# A nanobody interface on L-malyl-CoA lyase

A loop histidine, with aromatic side chains and a lysine for neighbours, marks this site on the target, L-malyl-CoA/beta-methylmalyl-CoA lyase (citE1) from Haloarcula marismortui. The binder is a 125-residue nanobody. Every structure and effect described here comes from computational prediction, not measurement.

Target sequence: MTRLCRTFQTAPAAIPNDNSAKFLVSGLTSKGFQAPDWLVPDIEDGTAPSMKDEAVDNIIEHIPDHADDFAGDILPRVEWAYDDANARERGIEQVTRLAEAVGEELDGFVFPKVGRLDDVRDAAGVIADAERDAGLPEGTLEMAIILETAPGRSDLREICQYATDSRLSGLVFGPVDYTAELGGRTLDGERPRWDGLLEALSNETSAADIVAIGGPFDQLFHERAGVTYYNAEGYADQVAYEATIGIDGSWSLHPKQTEQANRIHMPTVEEMERDLHKIESFNEAKREGTGAVVVDGQMVDEATYKNFANTVKTVRAIDETHPAQTEAYYDDDLLARARDVELIFG

Starting nanobody: QVQLQESGGGLVQPGGSLRLSCAASGYTFDHWEMSWVRQAPGEGREWVSYISESGGSTYYADSVKGRFTIARDNVKNTLYLLMDSLKSDDTAVYYCARGFMVLMNGTIRYGFDVWGQGTQVTVSS

Backbone model:
């Protein structure tokens, strides 16, 4: 069973403004369906080079004030690059400072621009050293990486195999840096889709039982007659495609995108009703001593039952973290059935 | 349906004050950041001020900073703009807007998905 991550919301940890922590605090305090499963305070590309130290200071200042009320997980994105020793040095310092100051409130770190497996092992070692220096139990802090380099893509299978017994819990796609590293071109705003990479990502992370997260959707707005409008349909289309091919979560740049992605990644009421009915019918037949069950023209056996059970497990995972979301999305009776049904096979 | 309704505009002399109100309905008001936007005659729309969901963060365009104050009442589902030291350049239709603030390519941008009908503010001697 994989971690819950319908949404991977990056939030600049510092901006050039009187309230430099505005996006960080908004992410920590979002309510309802705007609350992400993973909040990613962003020191890296989301924060200007001159503000990296302020970004770390803002995380240290604000996380303790909000972490007890934040239901999801908090994983800052630090600086890193497989081919830039200065970026690696700054990333090591950032992990060290953050683990020391707020490591008990954090859930892990996100490393951008990773290279081959050895570079991924090096990043994991940085976290392990920081845990030891901060007096945290080994394995307290998880790792997610951004797959956005040619060497990283080349080692995708090996990296995912490494995750099966390590702190690596998720891989995130970074299309802009990946395209640039391959020497690709963005022609008049036309962006590569990278569907083949996303399918490989879904496959290899599923084989390792870790999360796959799609890349950002930065076409946030339409402009029309001098007015800027939110591009709700564009984001929804990308998230729906990601869900269709088995990507577990979507990158969000704002709580509005988080709300859309959280909802799209929910099992629908119709899916829940359908799968609960099959589970409940099978469980009743088993208690009555009936050996085989046909429900709506389908034989229910252990393998098909597990498919229906996955829907319930997903809802239970969301419900454990965000009960306000499940209570708003499902009626009381449907949610009670999902909470209570016995999962004989699972 | 989501609705935003402005009120409180009118004619005022330079140096005067006005308080605009925006009644919001059809959505969970305290889950959404809000803005005021204005449009002077013959001009495009100009963002004026922003307030976060809780009211804890506020931002202002340079042209109004120090003179205007944005506020919200999440119990009454109402957004306010307190305008002091009004100038002729403040003459515009003022819109309440539901939107959000993002950082894109190092620049803060504001985008909007719901607008009110607007209220006219005229500053004239």
């Amino acid at each position: 069973m994989t971690r819950l991550c319908r949404t991977f919301q990056t939030a600049p940890a510092a901006i050039p403004n009187d309230n430099s922590a505005k996006f960080l605090v908004s992410g920590l305090t979002s309510k309802g369906f705007q609350a992400p499963d993973w909040l990613v305070p962003d020191i890296e590309d989301g924060t200007a080079p001159s503000m990296k130290d302020e970004a770390v200071d803002n995380i240290i200042e604000h996380i303790p004030d909000h972490a007890d009320d934040f239901a999801g997980d908090i994983l800052p994105r630090v600086e890193w690059a497989y081919d830039d020793a200065n970026a690696r040095e700054r990333g090591i310092e950032q992990v060290t400072r953050l683990a020391e100051a707020v490591g008990e409130e954090l859930d892990g770190f996100v490393f951008p621009k990773v290279g081959r497996l050895d570079d991924v092992r090096d990043a994991a070692g940085v976290i392990a050293d920081a845990e030891r220096d901060a007096g945290l139990p080994e394995g307290t802090l998880e790792m997610a990486i951004i797959l956005e380099t040619a060497p990283g893509r080349s080692d995708l299978r090996e990296i995912c195999q490494y995750a099966t017994d390590s702190r690596l819990s998720g891989l995130v796609f970074g299309p802009v840096d990946y395209t640039a590293e391959l020497g690709g071109r963005t022609l008049d705003g036309e962006r590569p889709r990278w569907d083949g990479l996303l399918e490989a990502l879904s496959n290899e992370t599923s084989a390792a039982d870790i999360v796959a997260i799609g890349g950002p959707f930065d076409q946030l707005f339409h402009e029309r007659a001098g007015v800027t409008y939110y591009n709700a349909e564009g984001y929804a289309d990308q998230v729906a495609y990601e869900a269709t091919i088995g990507i577990d979560g979507s990158w969000s740049l704002h709580p509005k995108q988080t709300e859309q992605a959280n909802r799209i990644h929910m099992p629908t009421v119709e899916e829940m009703e359908r799968d609960l009915h099959k589970i409940e019918s099978f469980n009743e037949a088993k208690r009555e001593g009936t050996g085989a069950v046909v429900v709506d023209g389908q034989m229910v056996d252990e393998a098909t039952y597990k498919n229906f059970a996955n829907t319930v497990k997903t809802v239970r995972a969301i419900d454990e973290t965000h009960p306000a979301q499940t209570e708003a999305y499902y009626d009381d009776d449907l949610l009670a059935r999902a909470r209570d049904v016995e999962l004989i096979f699972g | 349906q989501v609705q935003l309704q402005e009120s409180g505009g009118g004619l005022v002399q330079p140096g005067g004050s006005l308080r605009l109100s925006c009644a919001a309905s059809g959505y969970t008001f305290d889950h959404w950041e809000m803005s005021w936007v204005r449009q002077a005659p013959g001009e495009g729309r100009e963002w004026v001020s922003y307030i976060s969901e809780s009211g804890g963060s506020t931002y202002y365009a340079d042209s109004v900073k120090g003179r205007f104050t944005i506020a919200r009442d999440n119990v009454k589902n109402t957004l306010y703009l307190l305008m002091d030291s009004l100038k002729s350049d403040d003459t515009a239709v003022y819109y309440c807007a539901r939107g959000f603030m993002v950082l894109m390519n190092g620049t803060i941008r504001y985008g909007f998905d719901v607008w009110g009908q607007g209220t006219q503010v005229t500053v004239s001697s």

Numbering is sequential along each chain. All mutations are in the binder, and each mutant is compared with its parent, the best design so far.

## CDR3 against target F23 and F221

M101V/F112Q changes two CDR3 residues: M101 rests against target K22 and F23, while F112 makes a backbone-to-backbone hydrogen bond with target T228. Relative to the parent, predicted binding deteriorates, and the starting design stays. The mutant cannot be placed reliably on the target, and neither mutation can be blamed alone.

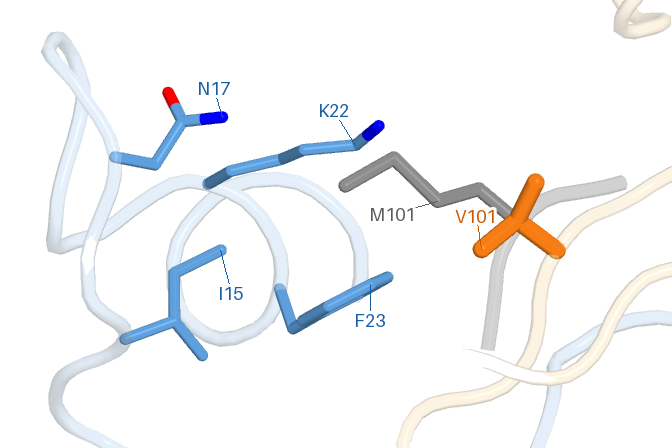
M101V, with the old side chain in gray, the new one in orange, and target I15, N17, K22 and F23 in blue. Dashes in these pictures mark polar contacts in a single prediction; the text counts only contacts that most of the models share.

R109L replaces a CDR3 arginine that lies against target F221 and forms a salt bridge with target E223. From what the model says, it likely diminishes binding greatly, and it is dropped. No dependable pose emerges. Leucine is shorter and uncharged, so arginine's reach, its charge or both may matter.

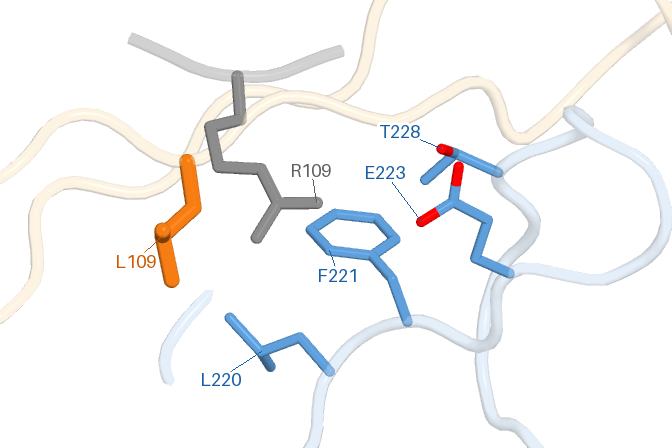
R109L beside target L220, F221, E223 and T228.

M101T/N105K alters the methionine on target K22 and F23, plus a CDR3 asparagine with no lasting contact. The pair leaves the nanobody a much stronger predicted binder, and this mutant becomes the parent. T101 keeps only the F23 contact. Binder E53 gains a salt bridge to target K22, and binder W32 and V102 reach target H254 and L253 respectively, although hydrogen bonds from binder E33 and Y50 disappear. A smaller residue at 101 may let the loops resettle, but the added lysine could also be responsible.

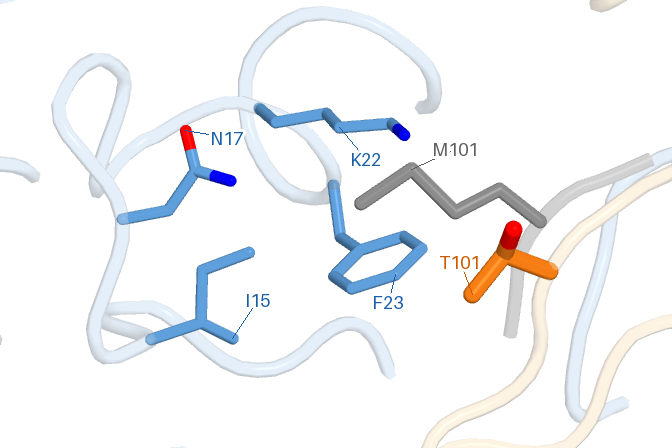
M101T beside target I15, N17, K22 and F23.

## The strand edge and surrounding loops

F112Y adds a hydroxyl to a residue that now touches target V227 and pairs its backbone with target strand residues T228 and Y230. Predicted binding persists essentially unchanged, so the parent stays. Tyrosine keeps all of these contacts, suggesting that the hydroxyl is tolerated but adds little.

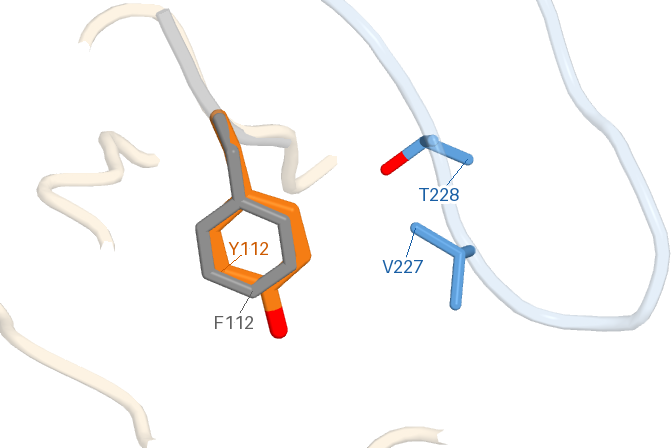
F112Y next to target V227 and T228.

V102K puts a charge where a CDR3 valine nestles against target L220, L253 and H254. By the model's account, it likely weakens binding sharply, and valine is retained. The mutant has no reliable pose, plausibly because a long, charged side chain fits poorly on this largely nonpolar patch.

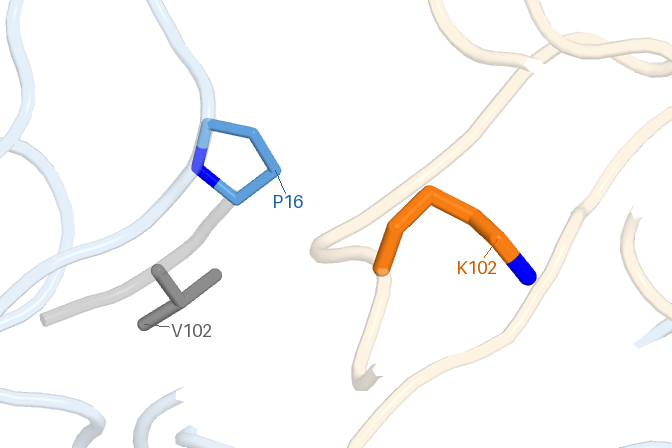
V102K with target P16, the old binder overlaid on the new pose.

T28D changes a CDR1 threonine that has no consistent partner. It leaves the nanobody an about equally good binder in the prediction and is not adopted. D28 only grazes target K31, while binder H31 gains a hydrogen bond to target T29. Opposite charges probably contribute little when they meet so loosely.

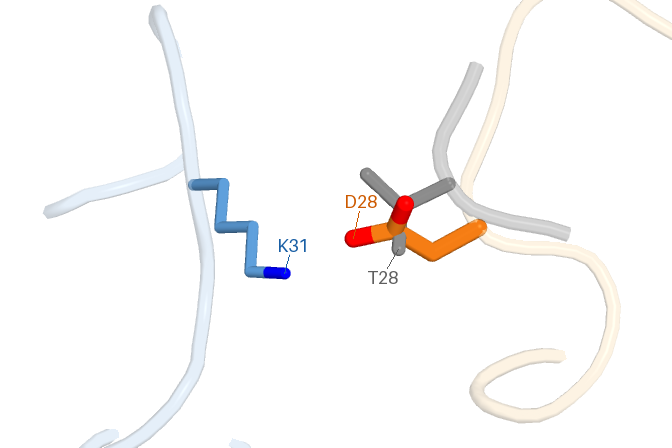
T28D near target K31.

F112A removes the ring that touches target V227, at the position paired with target T228 and Y230. Against the parent, computed binding deteriorates severely, and alanine is rejected. The model finds no trustworthy placement. Although the hydrogen bonds belong to the backbone, a substantial side chain may be needed to hold that backbone in position.

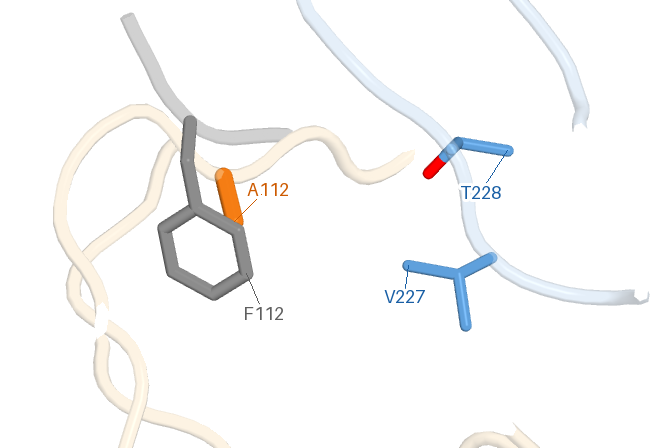
F112A next to target V227 and T228.

F112M exchanges the same ring on target V227 for a flexible, nonpolar chain. The model indicates that this likely enhances binding greatly, and the mutant becomes the parent. M112 keeps both backbone pairings but gives up the V227 contact, so the contacts do not explain the gain. Methionine may supply the bulk that alanine lacks while fitting the loop more easily than either ring.

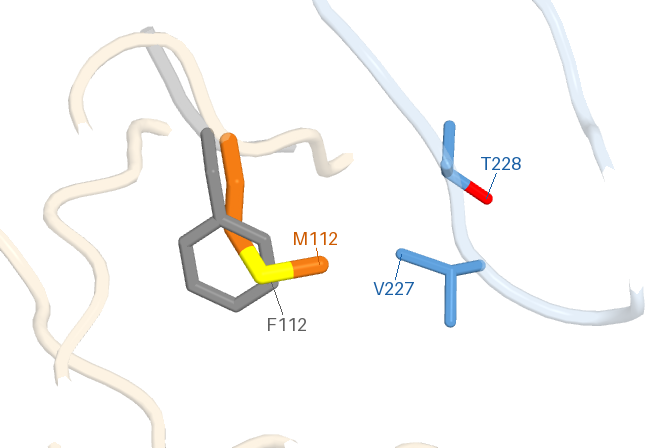
F112M next to target V227 and T228.

## CDR1 and the middle of CDR3

H31R/L103Y/M104Y changes a CDR1 histidine on target T29, a CDR3 leucine on target P12, and the adjacent methionine on target P216 and D218. Together they leave the nanobody a stronger predicted binder, and all three are carried forward. R31 hydrogen-bonds to target S26, T29 and S30. Y103 spreads across target P12, I15, P16 and F23, while Y104 lies on target D218 and L253. Binder T101 loosens from F23. The added hydrogen bonds and broader nonpolar coverage are both plausible causes.

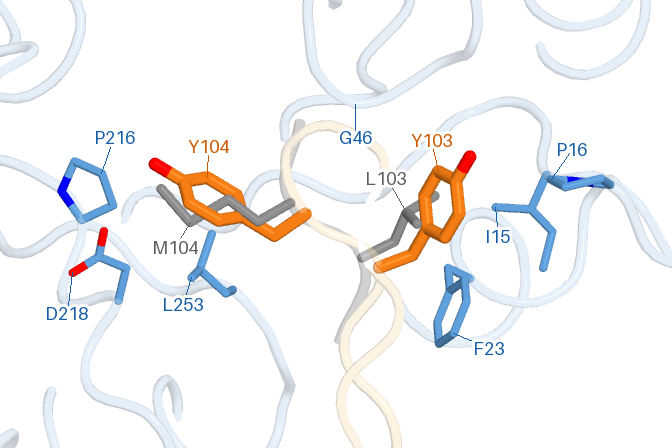
L103Y/M104Y among target I15, P16, F23, P216, D218 and L253.

Y103L/Y104M/G111S reverts the tyrosines on the target's P12 and D218 patches and adds a side chain to a CDR3 glycine that skims target F221 and T228. Relative to the parent, modelled binding falls steeply, and the mutant is discarded. Its pose is uncertain. Lost aromatic coverage could be the reason, as could crowding or backbone strain from serine beside the strand pairing.

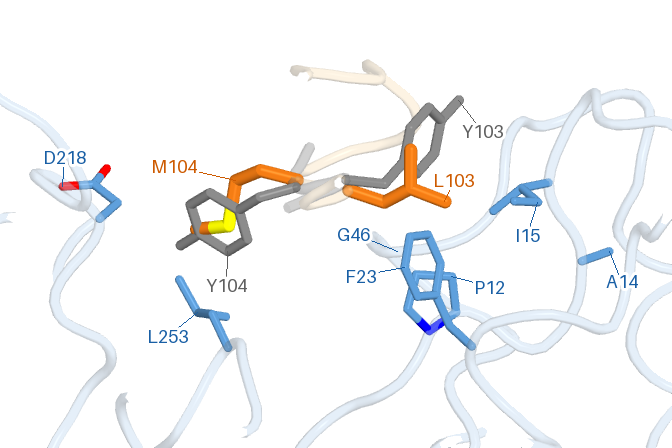
Y103L/Y104M among target P12, I15, F23, D218 and L253.

## Around target K22, H254 and K256

R98E/T101Y reverses a positive CDR3 charge close to target K256 and enlarges a threonine that brushes target F23 and H254. From what the model says, the pair likely diminishes binding greatly, so the parent stands. Yet the new contacts look attractive: E98 forms a salt bridge with K256, and Y101 meets target K22 and F23, with a backbone hydrogen bond to H254. Binder V102, however, loses target L220. The tyrosine may displace the loop, or R98 may support its shape.

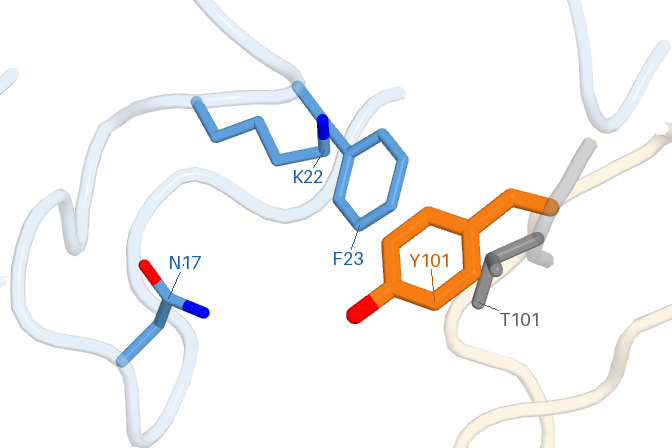
T101Y beside target N17, K22 and F23.

W32I/Y104M replaces the CDR1 tryptophan on target H254 and K256 and the tyrosine on target D218 and L253. This leaves the nanobody a much weaker predicted binder, and neither mutation is kept. M104 retains the tyrosine's partners, but I32 makes no stable contact, and binder R31 loses much of its hydrogen bonding. That pattern suggests the tryptophan braces CDR1, though no mutant tests it alone.

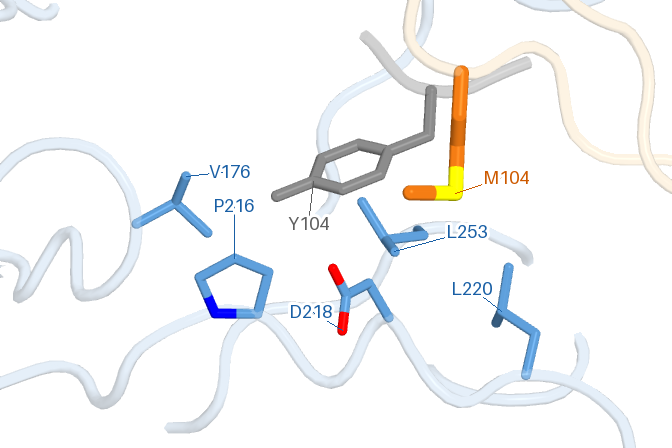
Y104M among target V176, P216, D218, L220 and L253.

E53Q/T101M neutralizes the CDR2 glutamate paired with target K22 and restores methionine where threonine lightly touches target F23 and H254. Predicted binding holds about level, and the parent stays. Q53 scarcely reaches K22, but binder E33 takes over the salt bridge and M101 settles on F23. This handover may cushion the lost charge. The result also cautions against crediting threonine alone for the gain from M101T/N105K.

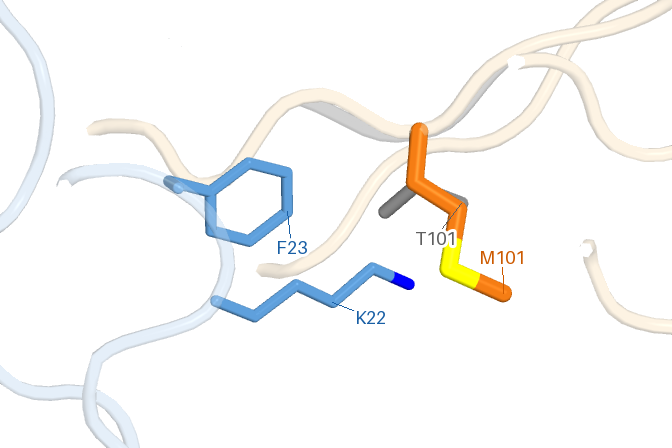
T101M beside target K22 and F23.

R31H/F100Q/R109M alters the arginine bonded to target S26, T29 and S30, a CDR3 phenylalanine set among target F221, Y230, H254 and K256, and the arginine on target F221. According to the model, it likely weakens binding by a wide margin, and it is set aside. H31 holds only T29, Q100 shifts to target F23, H254 and P255, and M109 touches target L220 and F221. Binder W32 and D113 no longer rest against K256. Losing the central ring may loosen the site, but its share cannot be separated from the others.

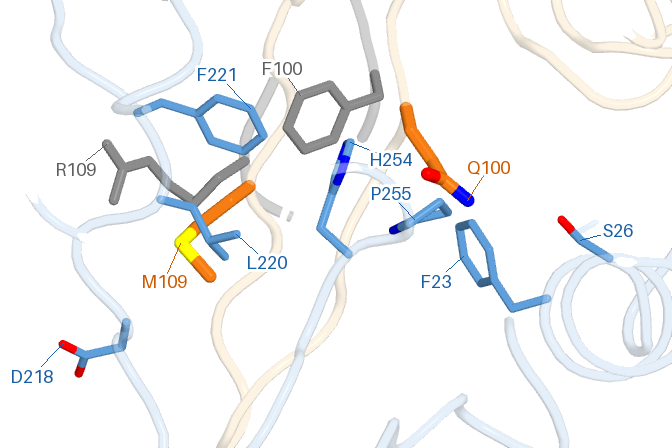
F100Q/R109M among target F23, L220, F221, H254 and P255.

## The whole interface

The best design carries H31R/M101T/L103Y/M104Y/N105K/F112M. It has a confidently modelled interface and is predicted to bind far better than the start. Its K105, which has no fixed partner when first introduced, here forms a salt bridge with target D45 and touches target V176.

Final nanobody: QVQLQESGGGLVQPGGSLRLSCAASGYTFDRWEMSWVRQAPGEGREWVSYISESGGSTYYADSVKGRFTIARDNVKNTLYLLMDSLKSDDTAVYYCARGFTVYYKGTIRYGMDVWGQGTQVTVSS

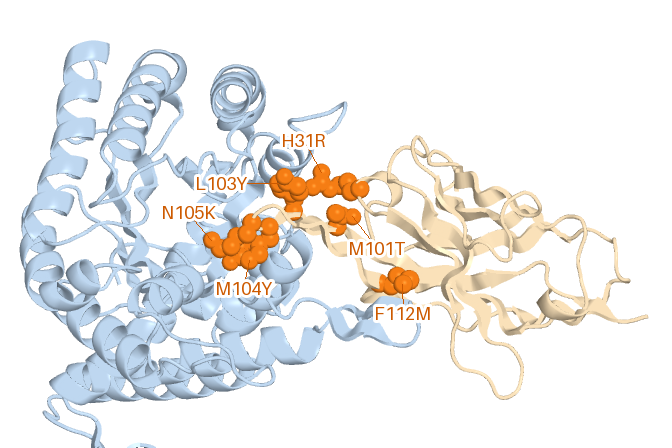
The final complex, with the target pale blue, the binder pale orange, and side chains that differ from the start as orange spheres.

The predictions favor a nonpolar centre around target H254, built from aromatic binder residues at 32 and 100 and a compact valine at 102. Along the target strand, they favor backbone pairing through binder position 112, where methionine outperforms both rings tried. They also prefer arginine to leucine at 109, against target F221.

On evidence from combined mutations, the predictions favor arginine at binder position 31 for hydrogen bonding, tyrosines at 103 and 104 for coverage, and lysine at 105. Position 101 appears to accept threonine or methionine, and target K22 can pair with either binder E53 or E33.

They disfavor lysine at 102, alanine at 112, and the combinations that strip rings from 32, 100, 103 or 104. Extra contacts alone are a poor guide: R98E/T101Y gains a salt bridge and a larger side chain, yet is predicted to bind much more weakly.